# Redesigning a minibinder against a bacterial nitroreductase domain-containing protein

The target is a bacterial nitroreductase domain-containing protein.

Target sequence: MNQPIADAIRSRRTIHDFVPGSAPSAAVIQAAIDHAAMAPNHYLSRPWHFYLPGPETAERICQLNAALLRSVRGEAAAENKLKRWRQVPGWMVLTCVRSQDPVRQREDFAACCCAAQNFMLYLWELGFGVKWTTGEVTQDAGFYSLLGIQADSEEVVGLFWFGRPASVPERATPSGAAPVFNLP

Starting minibinder: SLRKLAKEMYEFLIDDEYEADDIYDFRKNPDKLYKLMKEYFGDALEGYDKDEAIKEVFSLFFGE

A model of the two together, with the target as the first chain:
């Protein structure tokens, strides 16, 4: 039986190393965003915003991340991280619009996470890997400034790196079953 | 020291959000881990045995 959705879900891996310059075309990136935006959203609020850093913004993010790392792990670690981040071919930042209602805020954020998974699965089907990072830099005030985001209006869901995998981890042996509780 | 390098690689893998499945993939394909260690440490890795370096990193993830 042909099960392309099940195949993608089972095979998708976070990709840590990309072929240089291998970002998908603008049309492919837009299609991935369109599919991300088909995620379920209870309040019909469509709370997701997609930011596509160009080379200047991406470099500034790389420098910000290296500066943050330098203060806690020193110069060598910062320089190694900077070198790695500069090789990342494609960048997208996903945010969630904030709501004054905390129940709506929580559900809108969950919807954005569904959008993120759709984004990653769509790209995977086309041979592009993604890394969804939520590291310290994505929470920094400088990161928001670089994107032109007011922190009281939007919350960063994540920074997404994408491109053709230079290395793909082998398929994991199926993990133990998730806890399932059957109720009468 | 090799232990220091291994601790630094361990912290890098955690900070760079390598997942449990990635660590198990390295276990099945230790040359991938060693390639990453060479990229990260360069000449500082010279003089250490490859298999010993790999083992030291794995000991931090899986215990002895």
């Amino acid at each position: 039986m042909n099960q392309p959705i099940a195949d993608a879900i089972r095979s998708r891996r976070t990709i840590h190393d990309f072929v240089p310059g291998s970002a998908p075309s603008a049309a492919v990136i837009q299609a991935a965003i369109d599919h991300a935006a088909m995620a379920p959203n209870h309040y019909l609020s469509r709370p997701w915003h997609f930011y596509l850093p160009g080379p200047e913004t991406a470099e500034r993010i790389c420098q910000l991340n290296a500066a943050l790392l330098r203060s806690v792990r020193g110069e060598a670690a910062a320089e190694n991280k900077l070198k790695r981040w500069r090789q990342v071919p494609g960048w997208m930042v996903l945010t969630c619009v904030r709501s004054q209602d905390p129940v709506r805020q929580r559900e809108d954020f969950a919807a954005c996470c569904c959008a993120a998974q759709n984004f990653m699965l769509y790209l995977w089907e086309l041979g592009f890997g993604v890394k969804w990072t939520t590291g310290e830099v994505t929470q920094d005030a400088g990161f928001y400034s670089l994107l032109g985001i007011q922190a009281d209006s939007e919350e960063v869901v994540g920074l997404f790196w994408f491109g053709r995998p230079a290395s793909v981890p082998e398929r994991a042996t199926p993990s133990g079953a998730a806890p399932v509780f059957n109720l009468p | 020291s090799l232990r220091k390098l291994a601790k630094e690689m361990y912290e890098f893998l955690i900070d760079d959000e390598y997942e449990a499945d990635d660590i198990y993939d390295f276990r099945k394909n230790p040359d991938k881990l060693y390639k990453l260690m060479k990229e990260y440490f360069g000449d500082a890795l010279e003089g250490y045995d490859k298999d010993e370096a790999i083992k030291e990193v794995f000991s931090l993830f899986f215990g002895e």

All structures and binding outcomes here are computational predictions, and none has been measured.

## Variant 1: Phe41→Tyr

The first substitution adds a hydroxyl to Phe41, in the binder's third helix. The starting design has no reliable pose, so there are no earlier contacts to describe.

Predicted binding is greatly improved, and this variant becomes the incumbent, the design to beat. The binder now settles into a defined position, yet Tyr41 only grazes the target's Asn80. So slight a contact does not explain the gain.

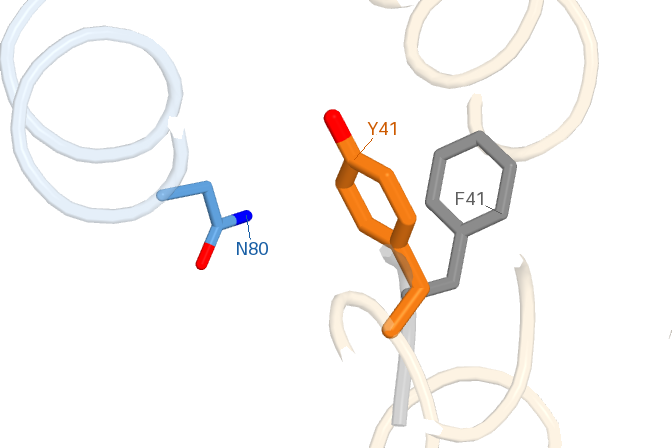
Phe41→Tyr beside Asn80, with the old side chain in gray, the new one in orange and target residues in blue. Throughout, dashed lines are the polar contacts of just the one model drawn; the text goes by what most predictions agree on, which may be fewer bonds.

## Variant 2: Glu11→Leu and Asp22→Thr

In the binder's first helix, Glu11 packs against the target's Arg73 and forms a salt bridge with it. In the second helix, Asp22 rests on the target's His16 and hydrogen bonds to it.

Predicted binding is much weaker, with no dependable pose. Each substitution removes a carboxylate that had a polar partner, so either could be responsible.

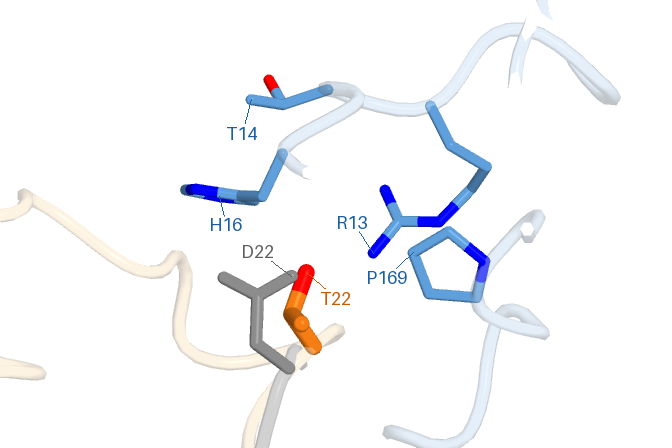
Asp22→Thr with target residues Arg13, Thr14, His16 and Pro169.

## Variant 3: Glu17→Gln and Glu19→Asp

Both positions lie in the loop after the binder's first helix. Glu17 packs against the target's Thr133 and hydrogen bonds to the backbone of Thr134 and Gly135, while Glu19 has no lasting contact.

The pair sharply reduces predicted binding and leaves the pose uncertain. Neutral glutamine may accept backbone hydrogen bonds less well than glutamate, though the two substitutions cannot be separated here.

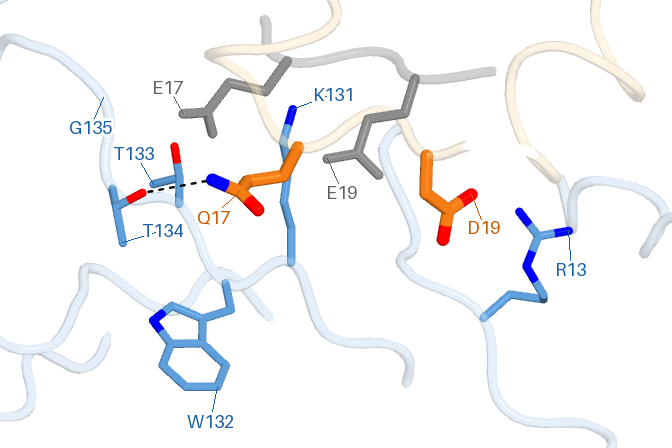
Glu17→Gln and Glu19→Asp near target residues Arg13 and Lys131 through Gly135.

## Variant 4: Glu11→Asp and Asp15→Arg

The binder's Glu11 and Asp15, a helical turn apart, both form salt bridges with the target's Arg73. Asp15 also touches the target's Leu69.

Predicted binding falls steeply, and no reliable pose emerges. Shortening one acid and reversing the other's charge probably dismantles the pairing with Arg73, and may add repulsion.

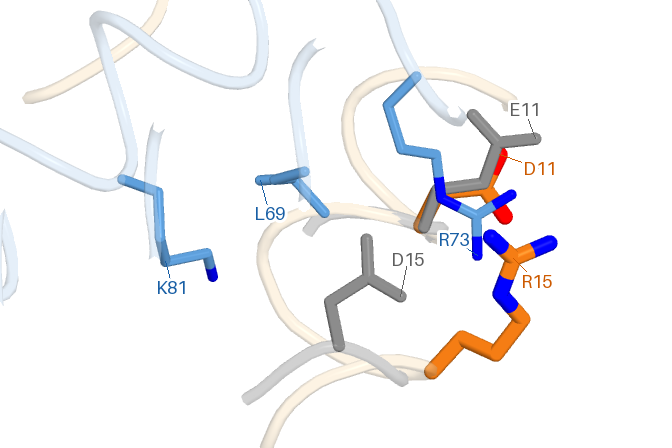
Glu11→Asp and Asp15→Arg overlaid on the earlier design's pose, with target residues Leu69, Arg73 and Lys81.

## Variant 5: Asp21→Glu and Asp25→Met

On the binder's second helix, Asp21 packs and forms a salt bridge with the target's Arg13. Asp25 lies against the target's Pro169 and Glu170, hydrogen bonding to the Glu170 backbone despite the like charge nearby.

Predicted binding is weaker. Glu21 keeps the salt bridge but not the packing, and Met25 touches only Pro169. The binder's Lys32 also loses a hydrogen bond to the backbone of target Val168. Relieving the repulsion apparently does not make up for these losses.

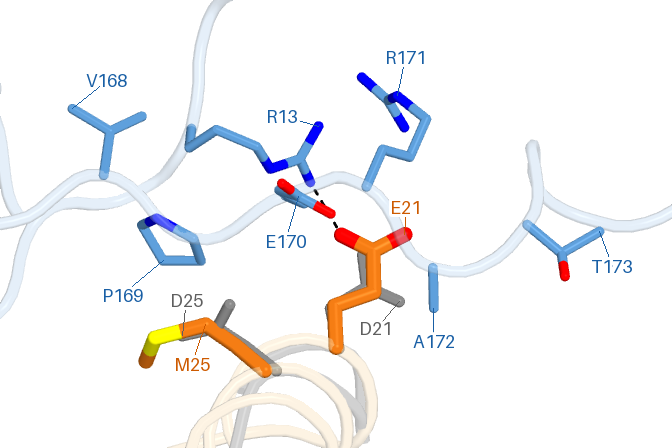
Asp21→Glu and Asp25→Met with target residues Arg13 and Val168 through Thr173.

## Variant 6: Asp22→Thr

This time the binder's Asp22, which packs on and hydrogen bonds to the target's His16, changes alone.

The result is a large reduction in predicted binding, with no settled pose. This substitution could therefore account for variant 2 by itself. The incumbent seems to depend on having a carboxylate next to His16.

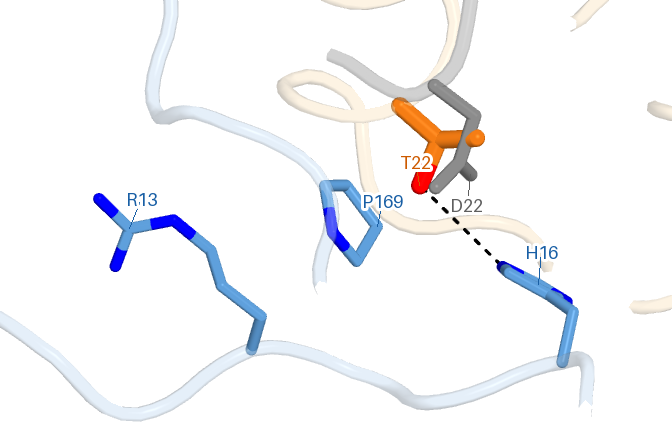
Asp22→Thr with target residues Arg13, His16 and Pro169.

## Variant 7: Tyr18→Gln and Tyr24→Phe

The binder's loop residue Tyr18 packs against the target's His16 and hydrogen bonds to Arg84. Tyr24, on the second helix, rests on the target's Arg171 and Ala172.

Predicted binding is far weaker, and the binder cannot be placed reliably. Phe24 retains its ring whereas Gln18 has none, making position 18 the likelier cause, though it is not tested alone.

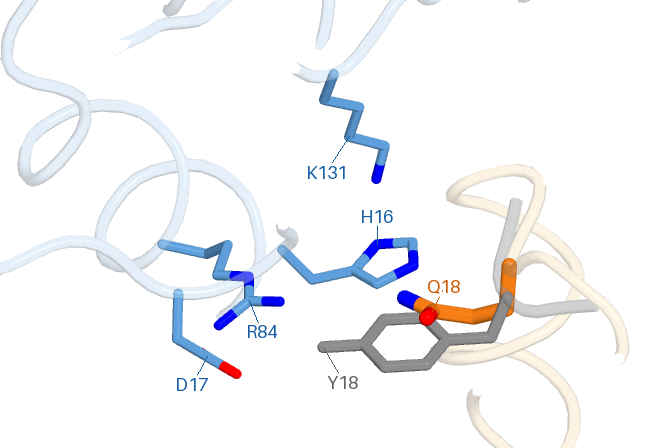
Tyr18→Gln overlaid on the earlier design's pose, with target residues His16, Asp17, Arg84 and Lys131.

## Variant 8: Glu11→Pro and Phe12→Arg

Next to Glu11 and its salt bridge to target Arg73, the binder's Phe12 packs against the target's Asn80, Lys81 and Arg84. Its backbone also hydrogen bonds to Lys81.

Together, the substitutions greatly reduce predicted binding and leave no clear pose. Proline may distort the helix as well as removing the salt bridge, and arginine would bring positive charge to an already basic patch.

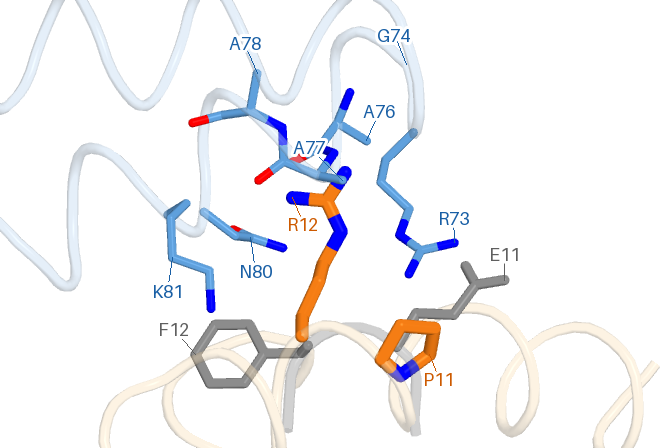
Glu11→Pro and Phe12→Arg overlaid on the earlier design's pose, with target residues including Arg73, Asn80 and Lys81.

## Variant 9: Tyr18→Gln and Asp21→Gln

Glutamine replaces both the binder's Tyr18, which contacts target His16 and Arg84, and Asp21, the salt-bridge partner of target Arg13.

Predicted binding drops heavily, and the pose is again unresolved. Both variants carrying Gln18 fare badly, which suggests that the ring matters, but the lost charge at position 21 could contribute.

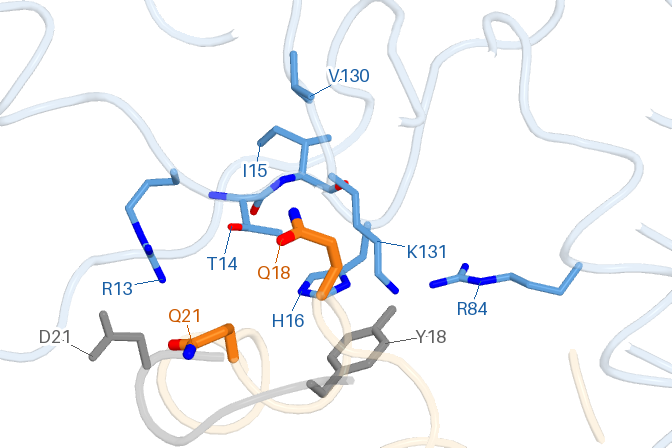
Tyr18→Gln and Asp21→Gln overlaid on the earlier design's pose, with target residues including Arg13, His16 and Arg84.

## Variant 10: Glu19→Asp and Asp22→Thr

Two earlier substitutions now meet. The binder's Glu19 has no persistent target contact, while Asp22 packs on and hydrogen bonds to the target's His16.

Predicted binding is improved, and this becomes the incumbent, carrying Tyr41, Asp19 and Thr22. Asp19 hydrogen bonds to His16 through both side chain and backbone, and Thr22 keeps the packing. Since Thr22 alone fared so badly, Asp19 appears to compensate by taking over the hydrogen bonding.

Other contacts shift too. Binder Asp16 gains packing on target Arg84, and binder Tyr18 a hydrogen bond to target Asp17. Binder Glu17 trades its bond to Gly135 for a backbone bond to Lys131. The binder's Asp21 loses its salt bridge to Arg13, and Lys32 its bond to Val168.

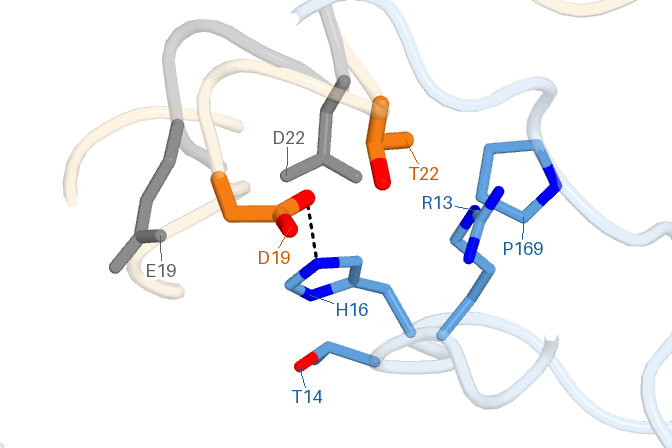
Glu19→Asp and Asp22→Thr with target residues Arg13, Thr14, His16 and Pro169.

## Variant 11: Asp25→Thr and Leu36→Met

The binder's Asp25 packs against target Pro169 and hydrogen bonds to the backbone of Glu170. Leu36, in the third helix, only brushes the target's Asp17.

Against the new incumbent, predicted binding is much weaker, with no trustworthy pose. As in variant 5, losing aspartate's backbone hydrogen bond may matter, although Met36 could also disturb the binder's own packing.

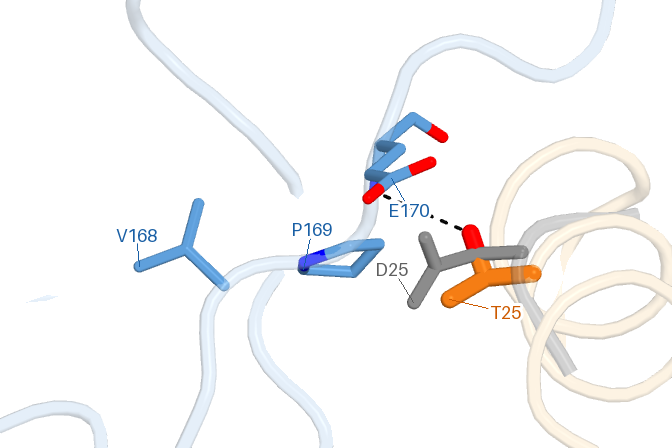
Asp25→Thr with target residues Val168, Pro169 and Glu170.

## Variant 12: Glu11→Leu and Phe26→Tyr

The binder's Glu11 still packs and pairs with target Arg73. Phe26, in the second helix, makes no regular contact with the target.

This combination strongly reduces predicted binding. Leu11 packs against Arg73 but cannot form a salt bridge, and Tyr26 finds no partner. Binder Asp15 and Asp16 lose packing on target Leu69 and Arg84, respectively, while binder Glu17 switches from Lys131 back to Gly135. The missing charge is a plausible cause, though Tyr26 might affect the fold.

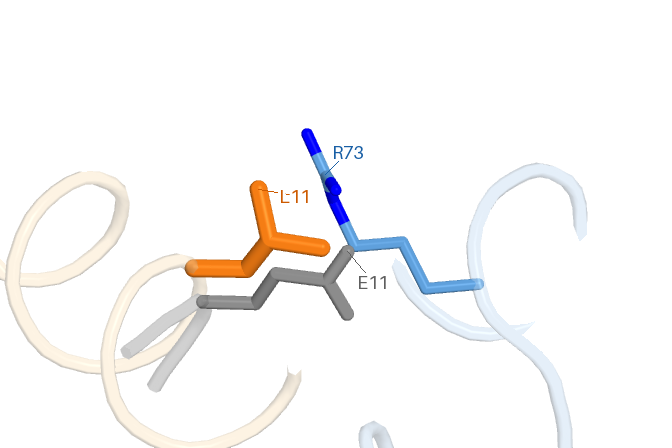
Glu11→Leu beside the target's Arg73.

## Variant 13: Thr22→Met and Tyr40→Asp

The binder's Thr22 rests on target His16. Tyr40, in the third helix, packs against the target's Lys83 and Arg84, hydrogen bonds to Gln87, and reaches Asn80 with a backbone hydrogen bond.

Predicted binding is far weaker, and no stable placement emerges. An acid might seem suited to these basic neighbors, but aspartate lacks tyrosine's reach and broad packing surface. The longer Met22 may also crowd His16.

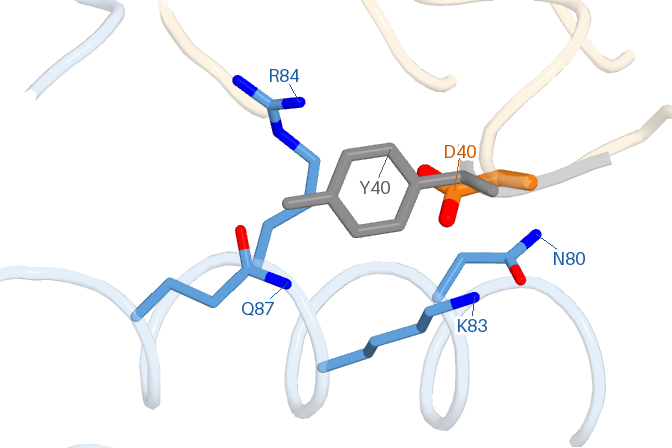
Tyr40→Asp with target residues Asn80, Lys83, Arg84 and Gln87.

## Variant 14: Asp16→Gln and Tyr40→Phe

At the end of the binder's first helix, Asp16 packs and forms salt bridges with target Lys81 and Arg84. It also hydrogen bonds to Trp85 and, through its backbone, to Lys131. Binder Tyr40 hydrogen bonds to target Asn80 and Gln87 alongside its packing.

The loss in predicted binding is large. Gln16 keeps only the Arg84 packing and the Lys131 bond, and Phe40 packs without either hydrogen bond. Binder Phe12 loses contact with Lys81, while Asp15 gains a backbone bond to it. With much of the packing preserved, the lost polar interactions are the likely cause.

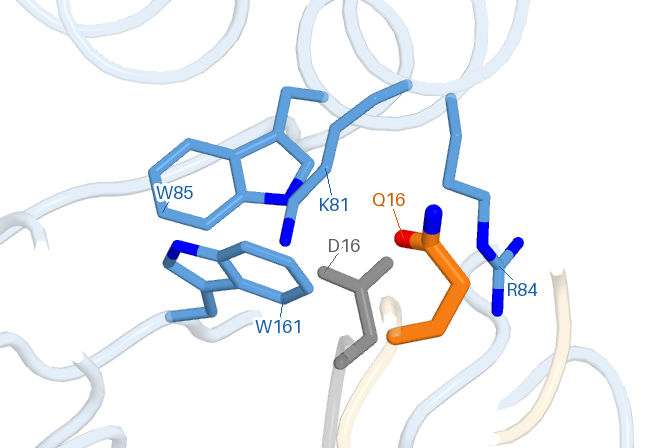
Asp16→Gln with target residues Lys81, Arg84, Trp85 and Trp161.

## Variant 15: Tyr41→Asn

The binder's Tyr41, in only glancing contact with target Asn80, gives way to a smaller polar residue.

Predicted binding is greatly reduced. Asn41 makes no sustained contact, and although the binder regains bonds to Gly135 and Val168, its Phe12 and Asp16 lose some contacts with the target's Asn80, Lys81 and Arg84. Since phenylalanine also fared poorly here, tyrosine may need both ring and hydroxyl to position its neighbors. Its direct contacts do not explain the effect.

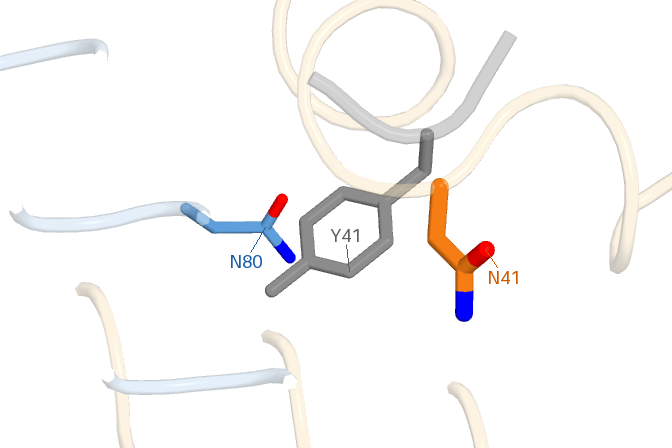
Tyr41→Asn beside the target's Asn80.

## Variant 16: Phe12→Arg and Tyr24→Pro

The binder's Phe12 sits against target Asn80, Lys81 and Arg84, while Tyr24 packs on target Ala172.

Once these rings are replaced, predicted binding is much weaker and the pose is undefined. Arg12 would again face positive charges, and Pro24 could disrupt the second helix. Either may be enough.

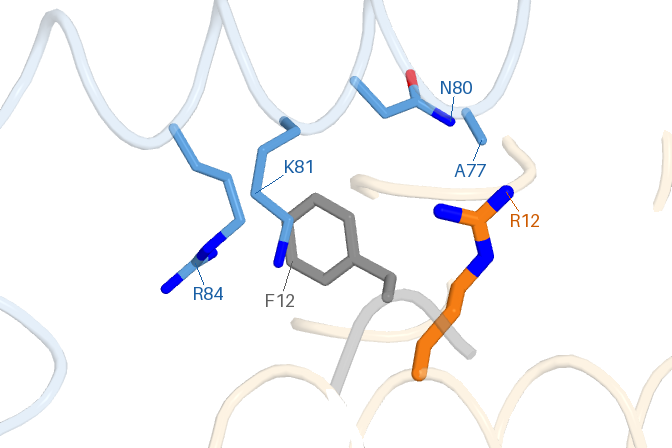
Phe12→Arg with target residues Ala77, Asn80, Lys81 and Arg84.

## Variant 17: Asn29→His

Asn29, in the loop between the binder's second and third helices, lightly touches the target's Glu170.

Predicted binding is essentially unchanged, so the incumbent stays. His29 packs against Glu170 and hydrogen bonds to it, but contacts at this apparently peripheral site may gain little over contact with water.

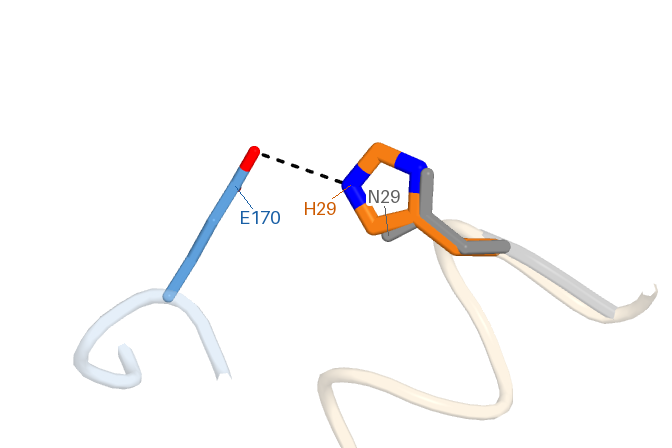
Asn29→His beside the target's Glu170.

## Variant 18: Glu11→Tyr and Glu17→Thr

The binder's Glu11 pairs with target Arg73. Its Glu17 hydrogen bonds to target Thr133 and, through its backbone, to Lys131.

Predicted binding is sharply reduced, leaving no convincing pose. Tyrosine cannot supply the salt bridge, and threonine may be too short to reach Thr133. Every variant altering either glutamate has fared badly, though always with a second substitution present.

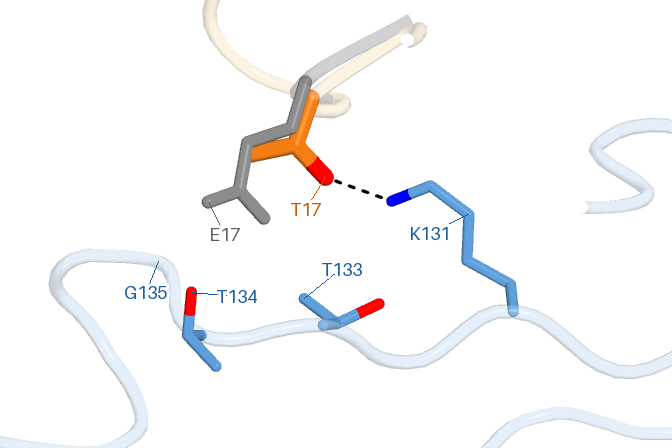
Glu17→Thr with target residues Lys131, Thr133, Thr134 and Gly135.

## What the predictions favor

The best design is variant 10, with Phe41→Tyr, Glu19→Asp and Asp22→Thr. Its predicted binding is far stronger than the starting design's, and its interface is modelled with confidence.

Final sequence: SLRKLAKEMYEFLIDDEYDADTIYDFRKNPDKLYKLMKEYYGDALEGYDKDEAIKEVFSLFFGE

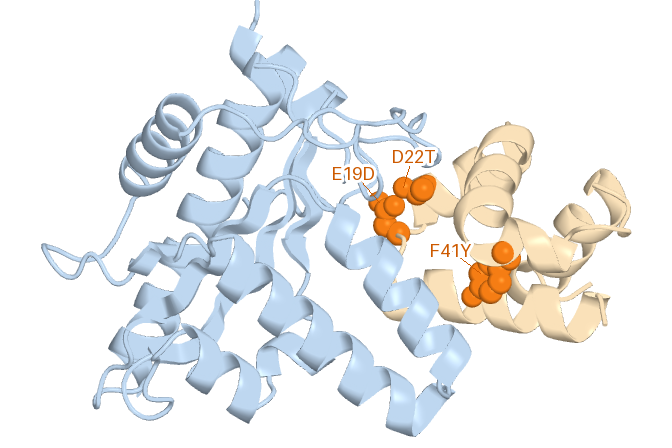
The final complex, with the target in pale blue, the binder in pale orange and side chains that differ from the start as orange spheres.

The predictions favor acids and aromatic rings facing the target's basic helical surface. The binder's Glu11 and Asp15 pair with Arg73, and its Asp16 with Lys81 and Arg84. Binder Phe12 and Tyr40 pack across the stretch from Asn80 to Arg84, with Tyr40 also bonding to Gln87. Tyrosine is preferred at binder position 41 despite minimal contact.

The target's His16 appears to want a short acid nearby, best supplied by binder Asp19, with Tyr18 and Thr22 packing alongside. Binder Glu17 provides a long polar side chain for target Thr133. Along the target's loop from Pro169 to Ala172, binder Asp21 and Asp25 bond to the backbone while Tyr24 adds packing.

The predictions argue against neutralizing the salt-bridging acids of the first helix, placing arginine opposite the basic patch, removing interface rings, putting proline in the helices, or using Thr22 without Asp19. Most of these lessons come from paired substitutions, so the overall pattern is firmer than the case for any single residue.